# Redesigning a Nanobody Against Very Short Patch Repair Endonuclease

Target, a bacterial very short patch repair endonuclease, numbered from 1 along the chain shown: MADTFSAEQRSEIMRRVRGRDTSAEWRLRRALWARGLRGYRIDSRRLPGRPDAAYSRWKLAIFVDGCFWHGCPDHCRMPNSNRAYWEAKIGRNIARDRRTDAELASMGWRVLRIWEHEVKADPAAAAMKAERALRRQKAILHSK

Starting binder, a nanobody, also numbered straight through from 1: EVQLVESGGGLVQAGGSLRLSCVASGIKHSIIAMAWYRQPPGNERDWVATIVFSVTDYADSVKGRFTVSRDNAKNTLYLQMNSLEPEDTATYYCWDRGSDIWGQGTLVTVSS

Modelled complex:
Amino acid sequence: MADTFSAEQRSEIMRRVRGRDTSAEWRLRRALWARGLRGYRIDSRRLPGRPDAAYSRWKLAIFVDGCFWHGCPDHCRMPNSNRAYWEAKIGRNIARDRRTDAELASMGWRVLRIWEHEVKADPAAAAMKAERALRRQKAILHSK
Amino acid sequence: EVQLVESGGGLVQAGGSLRLSCVASGIKHSIIAMAWYRQPPGNERDWVATIVFSVTDYADSVKGRFTVSRDNAKNTLYLQMNSLEPEDTATYYCWDRGSDIWGQGTLVTVSS
């Protein structure tokens, strides 16, 4: 194997690949709950991409995008070695996000993607983004 | 401030070709992921094509006819549209994932 990373570096990469975003997802869900934005589901296997929170009544799907895996311009730091491999792997994952969004849109859902660093820095502000998106969806459905 | 400016739209006969350009300015971070969308008259905005690094993806309706590419030295995203059909008529927008900024759009009209 042409793996030039140390065991520690490999472990860190794998943690990022596995989506250590579960901490951010939990913080978001707690902030949603504290703000009274309840009634979401967290295990919606029928929805493309399995959103981190889904409000079926308002057709709002929320994803917490890990900074490494989803290409955050500030925090997507790729290893110097095997750059072409990582670019292809991460690139396919990021490109899939657009296709997932399109699938959800074709089902009438609005998608909200929040970076994990945003959630971790200020979970209340992230929940406010969700609240604004919900208000928009409620307004759209009520005007029908 | 981040700005995206599309150009290259116009009127073209069915079967023809057009190349759209999107020039990005004011972006302080690496441009990793960009996409083309289109909004047909009276309809919602639809995803067309994505480019992330060298990875590309296309909506099924345009695969094989459209090619997305970019010139990083010029901060310009391109959409080469071949074998155009009347249903390709739309305002075409470029979008930058990192900044979540949209261009103002360029109109493409395909006549039969």

Every structure and every effect described here is inferred by computational prediction, not measured.

## Val55Pro, Tyr58Phe and Arg97Ala

The first variant changes two CDR2 residues and one in CDR3 of the starting binder, which serves as the reference. It ranks far lower in the prediction, so the reference stands. In the reference, Val55 packs against the target's Ala88, Gly91 and Arg92, Tyr58 hydrogen-bonds to Arg99 through its backbone, and Arg97 pairs with Asp65, lies against Trp115 and sits close to the like-charged Arg98. The variant gives no dependable placement for any of the three new residues. Alanine is probably too short to replace arginine's reach, but the three substitutions cannot be separated.

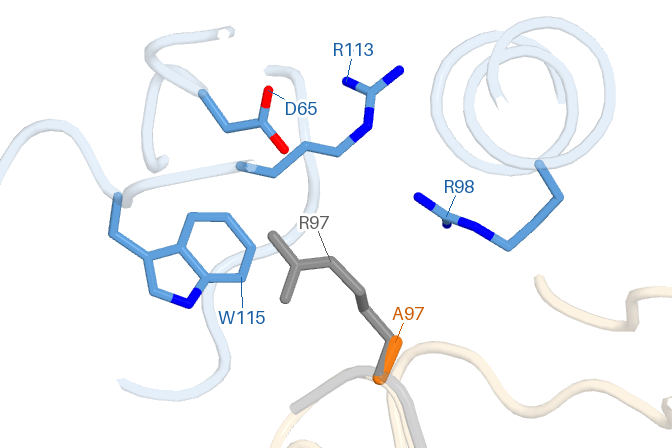
Arg97Ala in close-up, with the old side chain in gray, the new one in orange and target residues in blue, including Asp65, Arg98 and Trp115. Here and below, any dashes link polar atoms that lie close in one sampled model; the discussion ignores those that don't recur across predictions.

## Ile32Tyr and Asp57Asn

This variant places tyrosine in CDR1 and asparagine in CDR2. Computed binding goes down sharply, and the reference is kept. Ile32 had rested on the target's Gly71, while Asp57 had formed a salt bridge with Arg99. Neither replacement settles into a trustworthy position. Asparagine is neutral, so it cannot restore the salt bridge, which may be part of the loss; how much the bulkier Tyr32 adds is unknown.

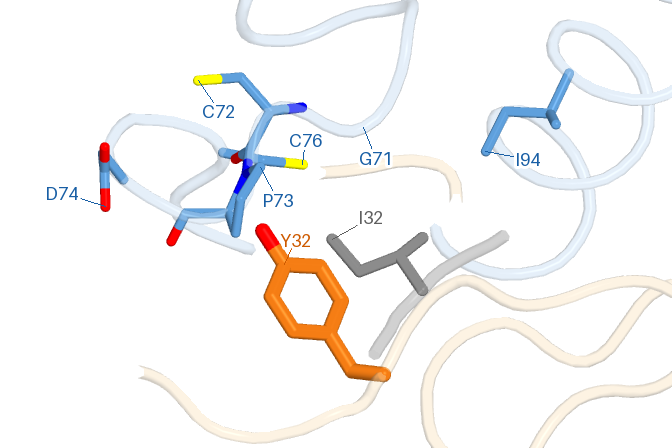
Ile32Tyr in close-up, with target residues including Gly71, Pro73 and Cys76.

## Phe53Arg, Val55Ser and Asp57Gln

Here three CDR2 positions change together. The predicted effect is strongly negative, leaving the reference as it was. Phe53 had packed on the target's Met78 and Glu87, next to Val55 on the Ala88, Gly91 and Arg92 surface, with Asp57 bridging to Arg99. The model is unsure where any of the new side chains goes. A likely contributor is Arg53, which puts a charged group where an aromatic ring had lain against Met78, though the set does not isolate it.

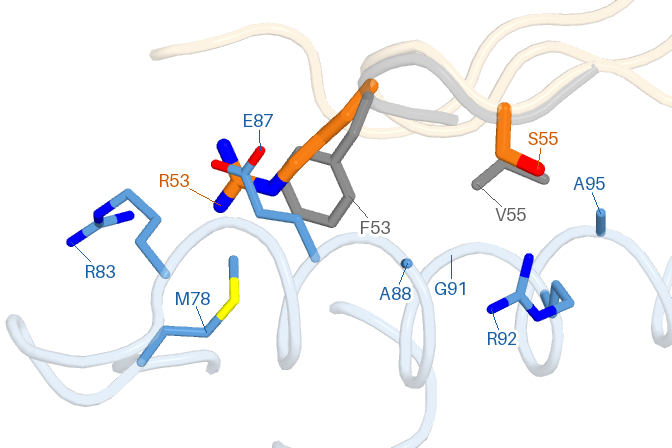
Phe53Arg and Val55Ser in close-up, with target residues including Met78, Glu87, Gly91 and Arg92.

## Val55Thr and Asp57Glu

Both substitutions are modest in size, and both lie in CDR2. The variant nevertheless comes out far behind in the prediction and is not carried forward. Thr55 gains a hydrogen bond to the target's Glu87 and still touches Ala88, but gives up Gly91 and Arg92. Glu57 pairs with Arg92 instead of Arg99. Elsewhere, the binder's Trp47 loses its packing on Arg98, Arg99 and Ala102, while Tyr37 picks up Arg98. Keeping a negative charge at position 57 is apparently not enough when so much nonpolar packing is lost.

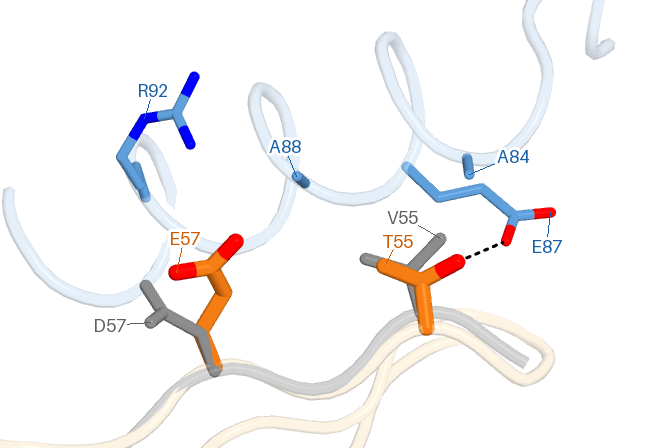
Val55Thr and Asp57Glu in close-up, with target residues including Glu87, Ala88 and Arg92.

## Ser30Gly, Val52Ile and Tyr58Asp

This variant trims a CDR1 serine, enlarges a CDR2 valine and swaps a CDR2 tyrosine for aspartate. The modelled interaction gets much weaker, so the reference does not move. Ser30 had only grazed the target's Pro73, whereas Val52 had packed on Gly91, Ile94 and Ala95. Tyr58's contact with Arg99 comes from its backbone, which a change of side chain does not directly remove. With no reliable pose for the new residues, the contacts do not show which substitution does the harm.

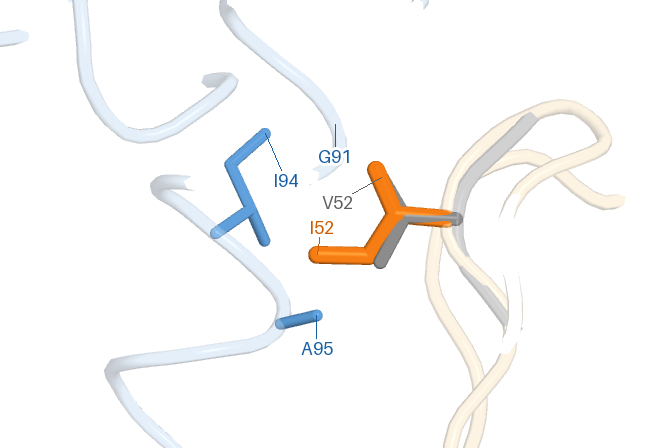
Val52Ile in close-up, with the target's Gly91, Ile94 and Ala95.

## Arg97Tyr and Gly98Ser

Two neighbors in CDR3 change here. The variant ranks higher than the reference and replaces it. Arg97 had paired with the target's Asp65 and packed on Trp115, near the like charge of Arg98. Tyr97 gives up the salt bridge but hydrogen-bonds to the backbone of His70 and packs on Ile94, Arg98 and Trp115. Ser98 now lies against Pro73, which Gly98 had only brushed, and the binder's Ile31 gains Gly71. Tyrosine combines an aromatic ring with a polar hydroxyl, which plausibly suits this mixed surface, though Ser98 may share the credit.

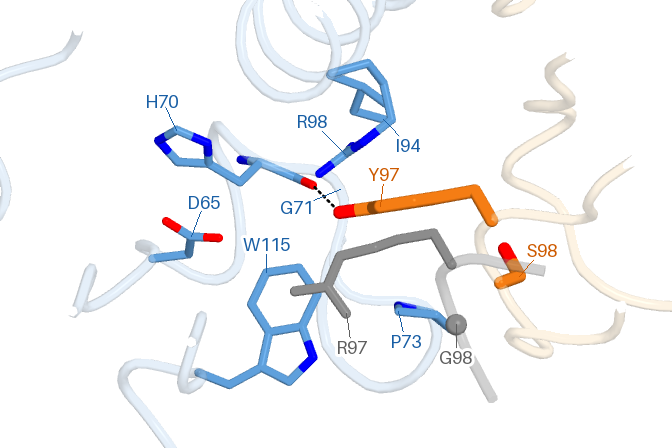
Arg97Tyr and Gly98Ser in close-up, with target residues including His70, Pro73, Ile94 and Trp115.

## Phe53Trp and Ser98Asp

From the new reference, this variant enlarges an aromatic residue in CDR2 and adds a negative charge in CDR3. It falls far behind in the prediction and is dropped. The whole binder shifts on the target. Trp53 holds no stable contact in place of Phe53's packing on Met78 and Glu87, and Asp98 likewise loses Pro73. The binder's Lys63 also moves away from the like-charged Arg99. Tryptophan's extra bulk may not fit where phenylalanine did, but Asp98 could equally be responsible.

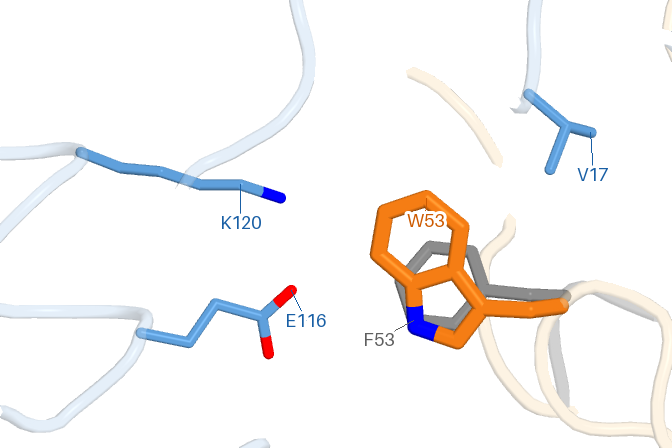
Phe53Trp in close-up, with the target's Val17, Glu116 and Lys120.

## Asp57Glu, Tyr58Trp and Tyr97Pro

Two CDR2 substitutions join a proline in CDR3. Predicted binding drops a long way, and the reference remains. The reference relies on Asp57 for a salt bridge with the target's Arg99, on the backbone of Tyr58 for a hydrogen bond to the same arginine, and on Tyr97 for contacts with His70, Ile94, Arg98 and Trp115. None of the replacements is placed with confidence. Proline has neither an aromatic ring nor a polar side-chain group, so it probably cannot do Tyr97's work; the other two changes remain possible causes.

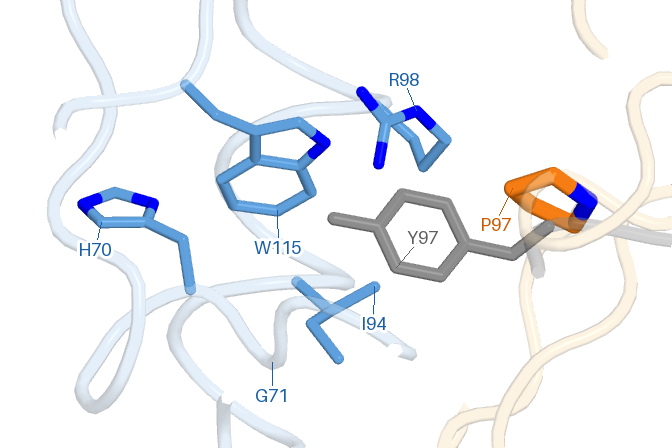
Tyr97Pro in close-up, with target residues including His70, Ile94, Arg98 and Trp115.

## Phe53Leu, Asp57Tyr and Tyr97Ala

This variant replaces two aromatic residues with aliphatic ones and an acid with tyrosine. The prediction places it far below the reference, which carries on unchanged. At stake are Phe53's packing on the target's Met78 and Glu87, Asp57's salt bridge with Arg99, and Tyr97's hydrogen bond and packing around His70 and Trp115. The modelled pose is too uncertain to show what takes their place. Ala97 is small and nonpolar, so it likely abandons most of what Tyr97 offered, but all three changes remove something.

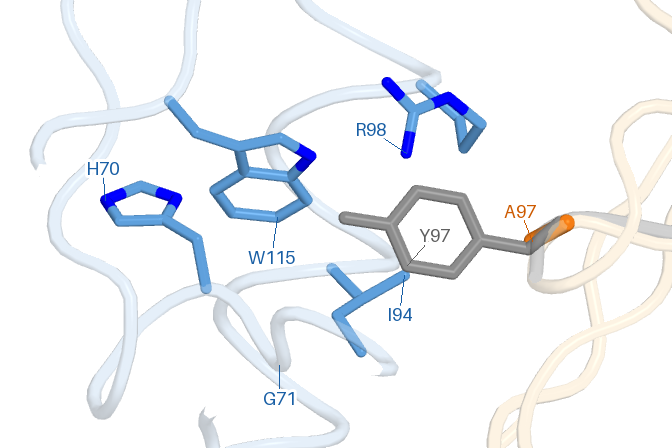
Tyr97Ala in close-up, with target residues including His70, Ile94, Arg98 and Trp115.

## Ser30Arg, Tyr97Arg and Ser98Asn

This variant introduces arginine in CDR1, returns position 97 to its original arginine and exchanges one small polar CDR3 residue for another. It comes out ahead in the prediction and becomes the reference. Arg97 now hydrogen-bonds to the backbone of the target's His70 and Gly71 and packs on Ile94 and Trp115, despite the nearby like charge of Arg98. Asn98 keeps the packing on Pro73. Arg30 sits near the like-charged Arg83, which offers no obvious benefit. Arginine's several hydrogen-bonding groups may help it serve both backbone sites, but the gain belongs to the set.

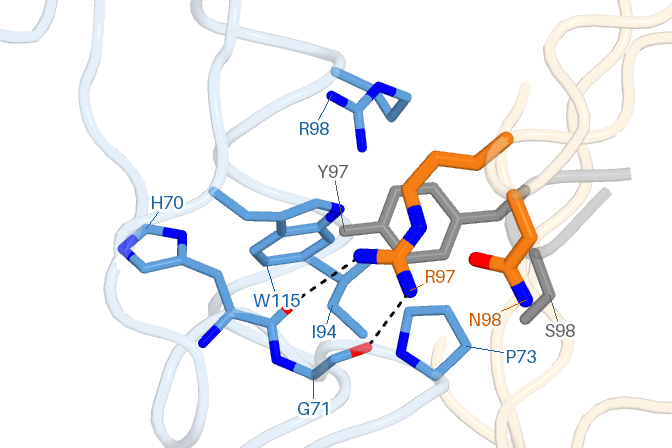
Tyr97Arg and Ser98Asn in close-up, with target residues including His70, Gly71, Pro73 and Trp115.

## Arg30Tyr, Thr50Arg and Asn98Ser

One residue changes in each of the three CDRs. The predicted effect is negative and large, so the reference is retained. Thr50, in CDR2, had packed on the target's Ala95 and Arg98; Asn98 had touched Pro73, and Arg30 had stood near Arg83. No new side chain finds a position the model trusts. Arg50 brings a long, positively charged group toward Arg98, a plausible source of trouble, although the other two substitutions cannot be cleared.

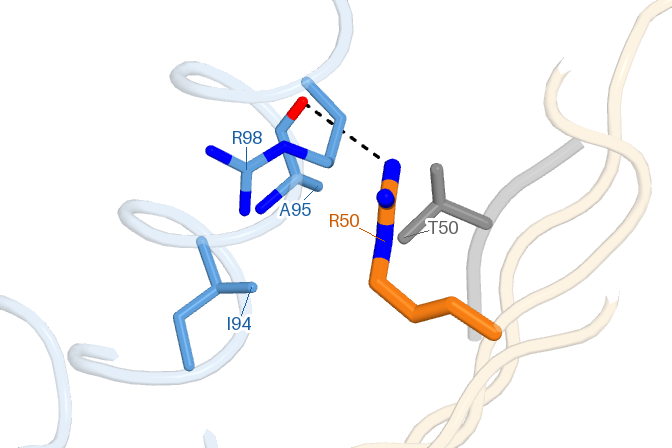
Thr50Arg in close-up, with the target's Ile94, Ala95 and Arg98.

## Val52Gln and Trp95Tyr

A CDR2 valine becomes polar, and a CDR3 tryptophan becomes a smaller aromatic. Computed binding falls steeply, and neither change is kept. The binder adopts a different pose. Gln52 hydrogen-bonds to the backbone of the target's His70 and stays on Ile94, but loses Gly91. Tyr95 no longer packs on Arg98 and makes only fleeting contact with Arg110. Polar glutamine is probably a poor exchange for valine against this largely nonpolar patch, even with a new hydrogen bond, but Tyr95 may matter as much.

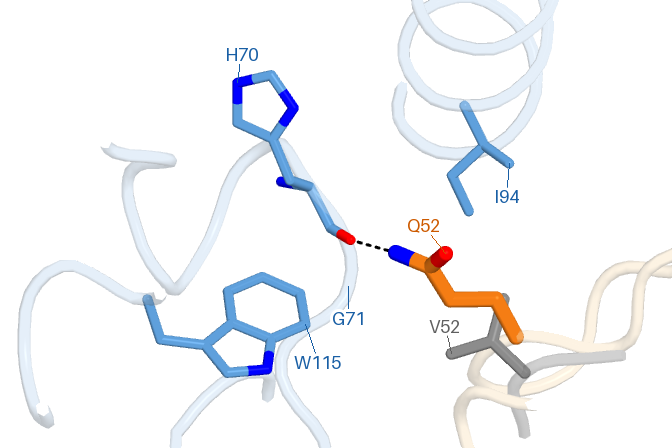
Val52Gln in close-up, with the target's His70, Gly71, Ile94 and Trp115.

## Thr50Asp and Asp57Glu

Two CDR2 substitutions leave this variant with an acid at both positions. It ranks far lower than the reference, which stays in place. Yet Asp50 still packs on the target's Ala95 and Arg98, and Glu57 keeps the salt bridge with Arg99 while adding Ala95. Val52 gains Ala95 too; the one listed loss is His29's packing on Pro73. These contacts do not account for so large a drop. One possibility is that a charged group at position 50 is less well tolerated than small, neutral threonine.

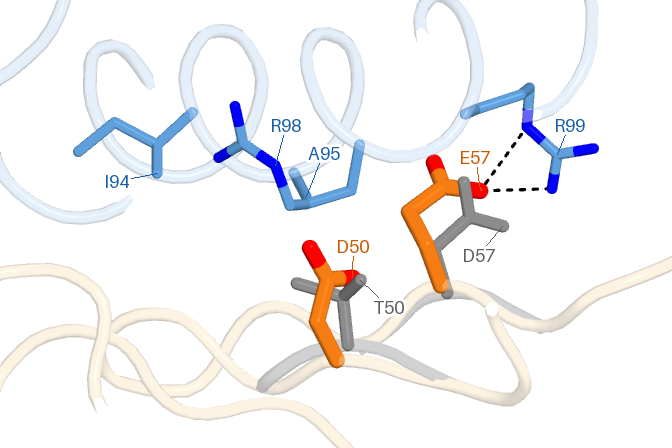
Thr50Asp and Asp57Glu in close-up, with the target's Ile94, Ala95, Arg98 and Arg99.

## Asp57Glu and Asn98Ile

Glutamate in CDR2 is paired here with isoleucine in CDR3. The modelled interaction weakens greatly, and the reference holds. Asp57 had bridged to the target's Arg99, and Asn98 had packed on Pro73; neither replacement is confidently positioned. Isoleucine lacks asparagine's polarity, which may count against it, but the pairing leaves open which residue is at fault.

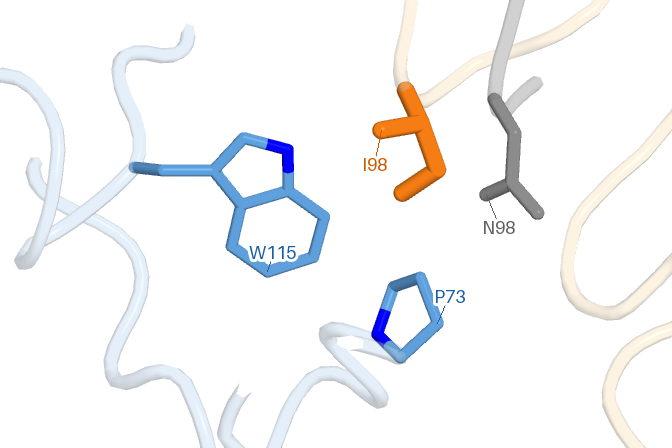
Asn98Ile in close-up, with the target's Pro73 and Trp115.

## Val52Pro, Phe53Leu and Arg97Trp

This variant alters adjacent CDR2 residues and puts a large aromatic in CDR3. The prediction puts it far behind, so nothing carries forward. The reference has Val52 on the target's Gly91 and Ile94, Phe53 on Met78 and Glu87, and Arg97 hydrogen-bonded to the backbone of His70 and Gly71. The new arrangement is too uncertain to read. Proline restricts the backbone, which may disturb the loop, but any of the three could be to blame.

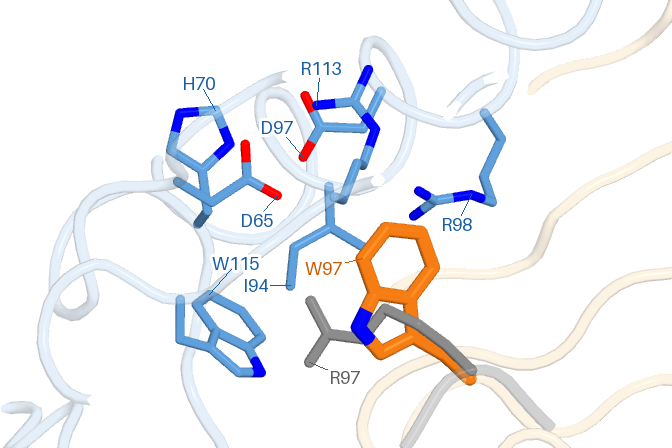
Arg97Trp in close-up, with target residues including Asp65, His70, Ile94 and Trp115.

## Val55Ile and Arg97Leu

CDR2 gains a slightly larger aliphatic residue, and CDR3 exchanges arginine for leucine. The variant ranks lower, though without the collapse seen in many others, and the reference is unchanged. Ile55 preserves Val55's packing on the target's Gly91 and Arg92, and Phe53 adds Gly91. Leu97 retains only Ile94, losing Trp115 and the backbone hydrogen bonds to His70 and Gly71. Leucine's side chain cannot hydrogen-bond, which probably explains some of the decline.

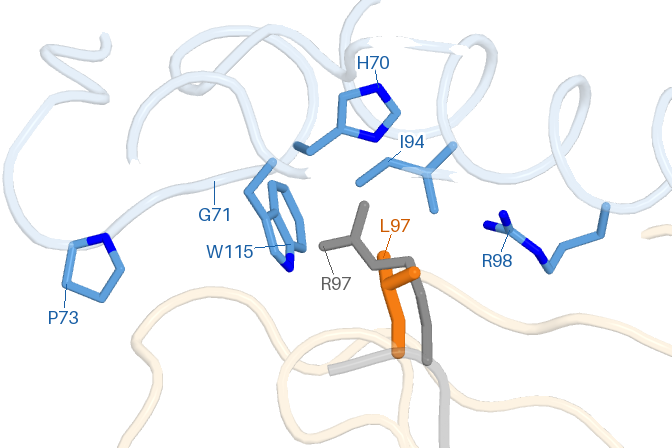
Arg97Leu in close-up, with target residues including His70, Gly71, Ile94 and Trp115.

## His29Arg, Ala33Gly and Ser99Thr

Two CDR1 residues and one in CDR3 change. The variant comes out behind the reference, by a plain rather than a large margin, and is set aside. Arg29 appears to do well: it keeps the packing on the target's Pro73, hydrogen-bonds to that residue's backbone and forms a salt bridge with Asp74. Arg30 also gains a salt bridge with Glu87. Against this, Ile31 loses Gly71 and Cys76, and Gly33 loses a faint touch on Ile94; position 99 has no stable contact before or after. The lost nonpolar packing may outweigh the added charge pairs, but the contacts do not settle it.

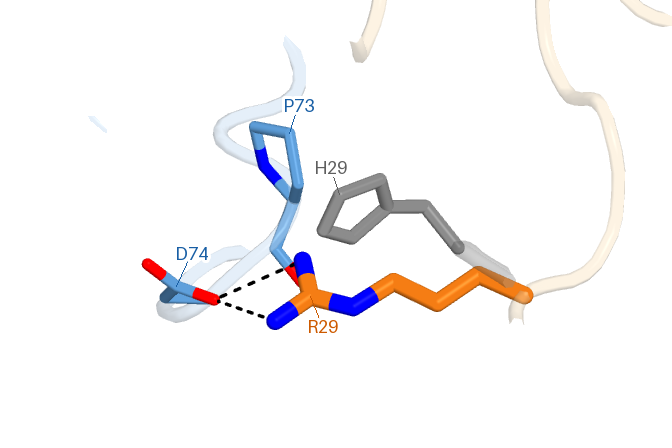
His29Arg in close-up, with the target's Pro73 and Asp74.

## Arg30Ser, Asp57Glu and Asn98Tyr

This variant restores serine in CDR1, lengthens the CDR2 acid and places tyrosine in CDR3. Its predicted ranking is far lower, and the reference stays. Ser30 has no stable contact, Glu57 keeps the salt bridge with the target's Arg99, and Tyr98 still packs on Pro73. The striking change is at the unaltered Arg97, which turns to Asp65 and gives up Ile94 and its hydrogen bonds to the backbone of His70 and Gly71. Tyrosine's bulk beside Arg97 may contribute, but the three edits are not separated.

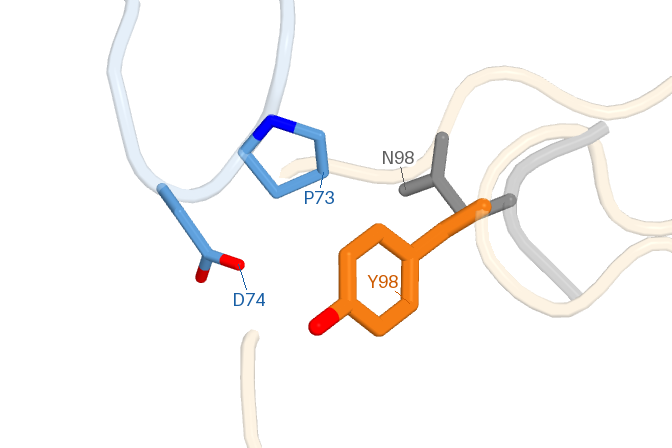
Asn98Tyr in close-up, with the target's Pro73 and Asp74.

## The best design

The best design is the variant that brought in Arg30, Arg97 and Asn98. It differs from the starting binder only by Ser30Arg and Gly98Asn, and its predicted ranking is far higher.

Final binder: EVQLVESGGGLVQAGGSLRLSCVASGIKHRIIAMAWYRQPPGNERDWVATIVFSVTDYADSVKGRFTVSRDNAKNTLYLQMNSLEPEDTATYYCWDRNSDIWGQGTLVTVSS

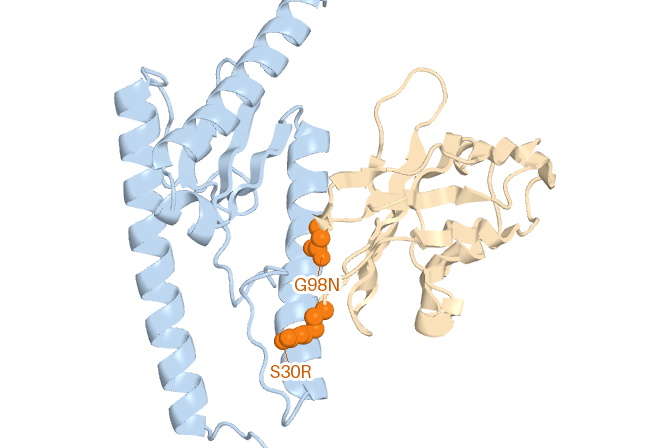
The whole final complex, with the target in pale blue, the binder in pale orange and the side chains that differ from the start as orange spheres.

## What this target wants from a binder

The predictions favor a compact, mostly nonpolar CDR2 against the target's helices. Val52 and Val55 cover Gly91, Ile94 and Arg92, and Phe53 covers Met78 and Glu87. Every replacement tried at these positions belongs to a losing variant, including close relatives such as isoleucine, so the safer course is to keep them. Small, neutral Thr50 is also favored over either charge.

Asp57 belongs opposite Arg99. Asparagine, glutamine, tyrosine and glutamate all appear only in losing variants, and glutamate loses even when it keeps the salt bridge. Because these changes always came with others, that preference is strong but not proven. Trp95, on Arg98, is likewise best left alone.

In CDR3, position 97 favors a long side chain that can both pack near Ile94 and Trp115 and hydrogen-bond to the backbone around His70. Arginine and tyrosine do this in the improved designs, while alanine, proline, leucine and tryptophan accompany losses. Position 98 favors something small and polar against Pro73: serine and asparagine appear in the gains, and aspartate, isoleucine and tyrosine in the losses. Arg30 arrives with an improvement, but its own share is unknown.

What to avoid, then, is bulk or charge forced into the CDR2 packing, proline in the contact loops, and trading established packing for a new polar contact. Added hydrogen bonds and salt bridges do not by themselves predict a better design here.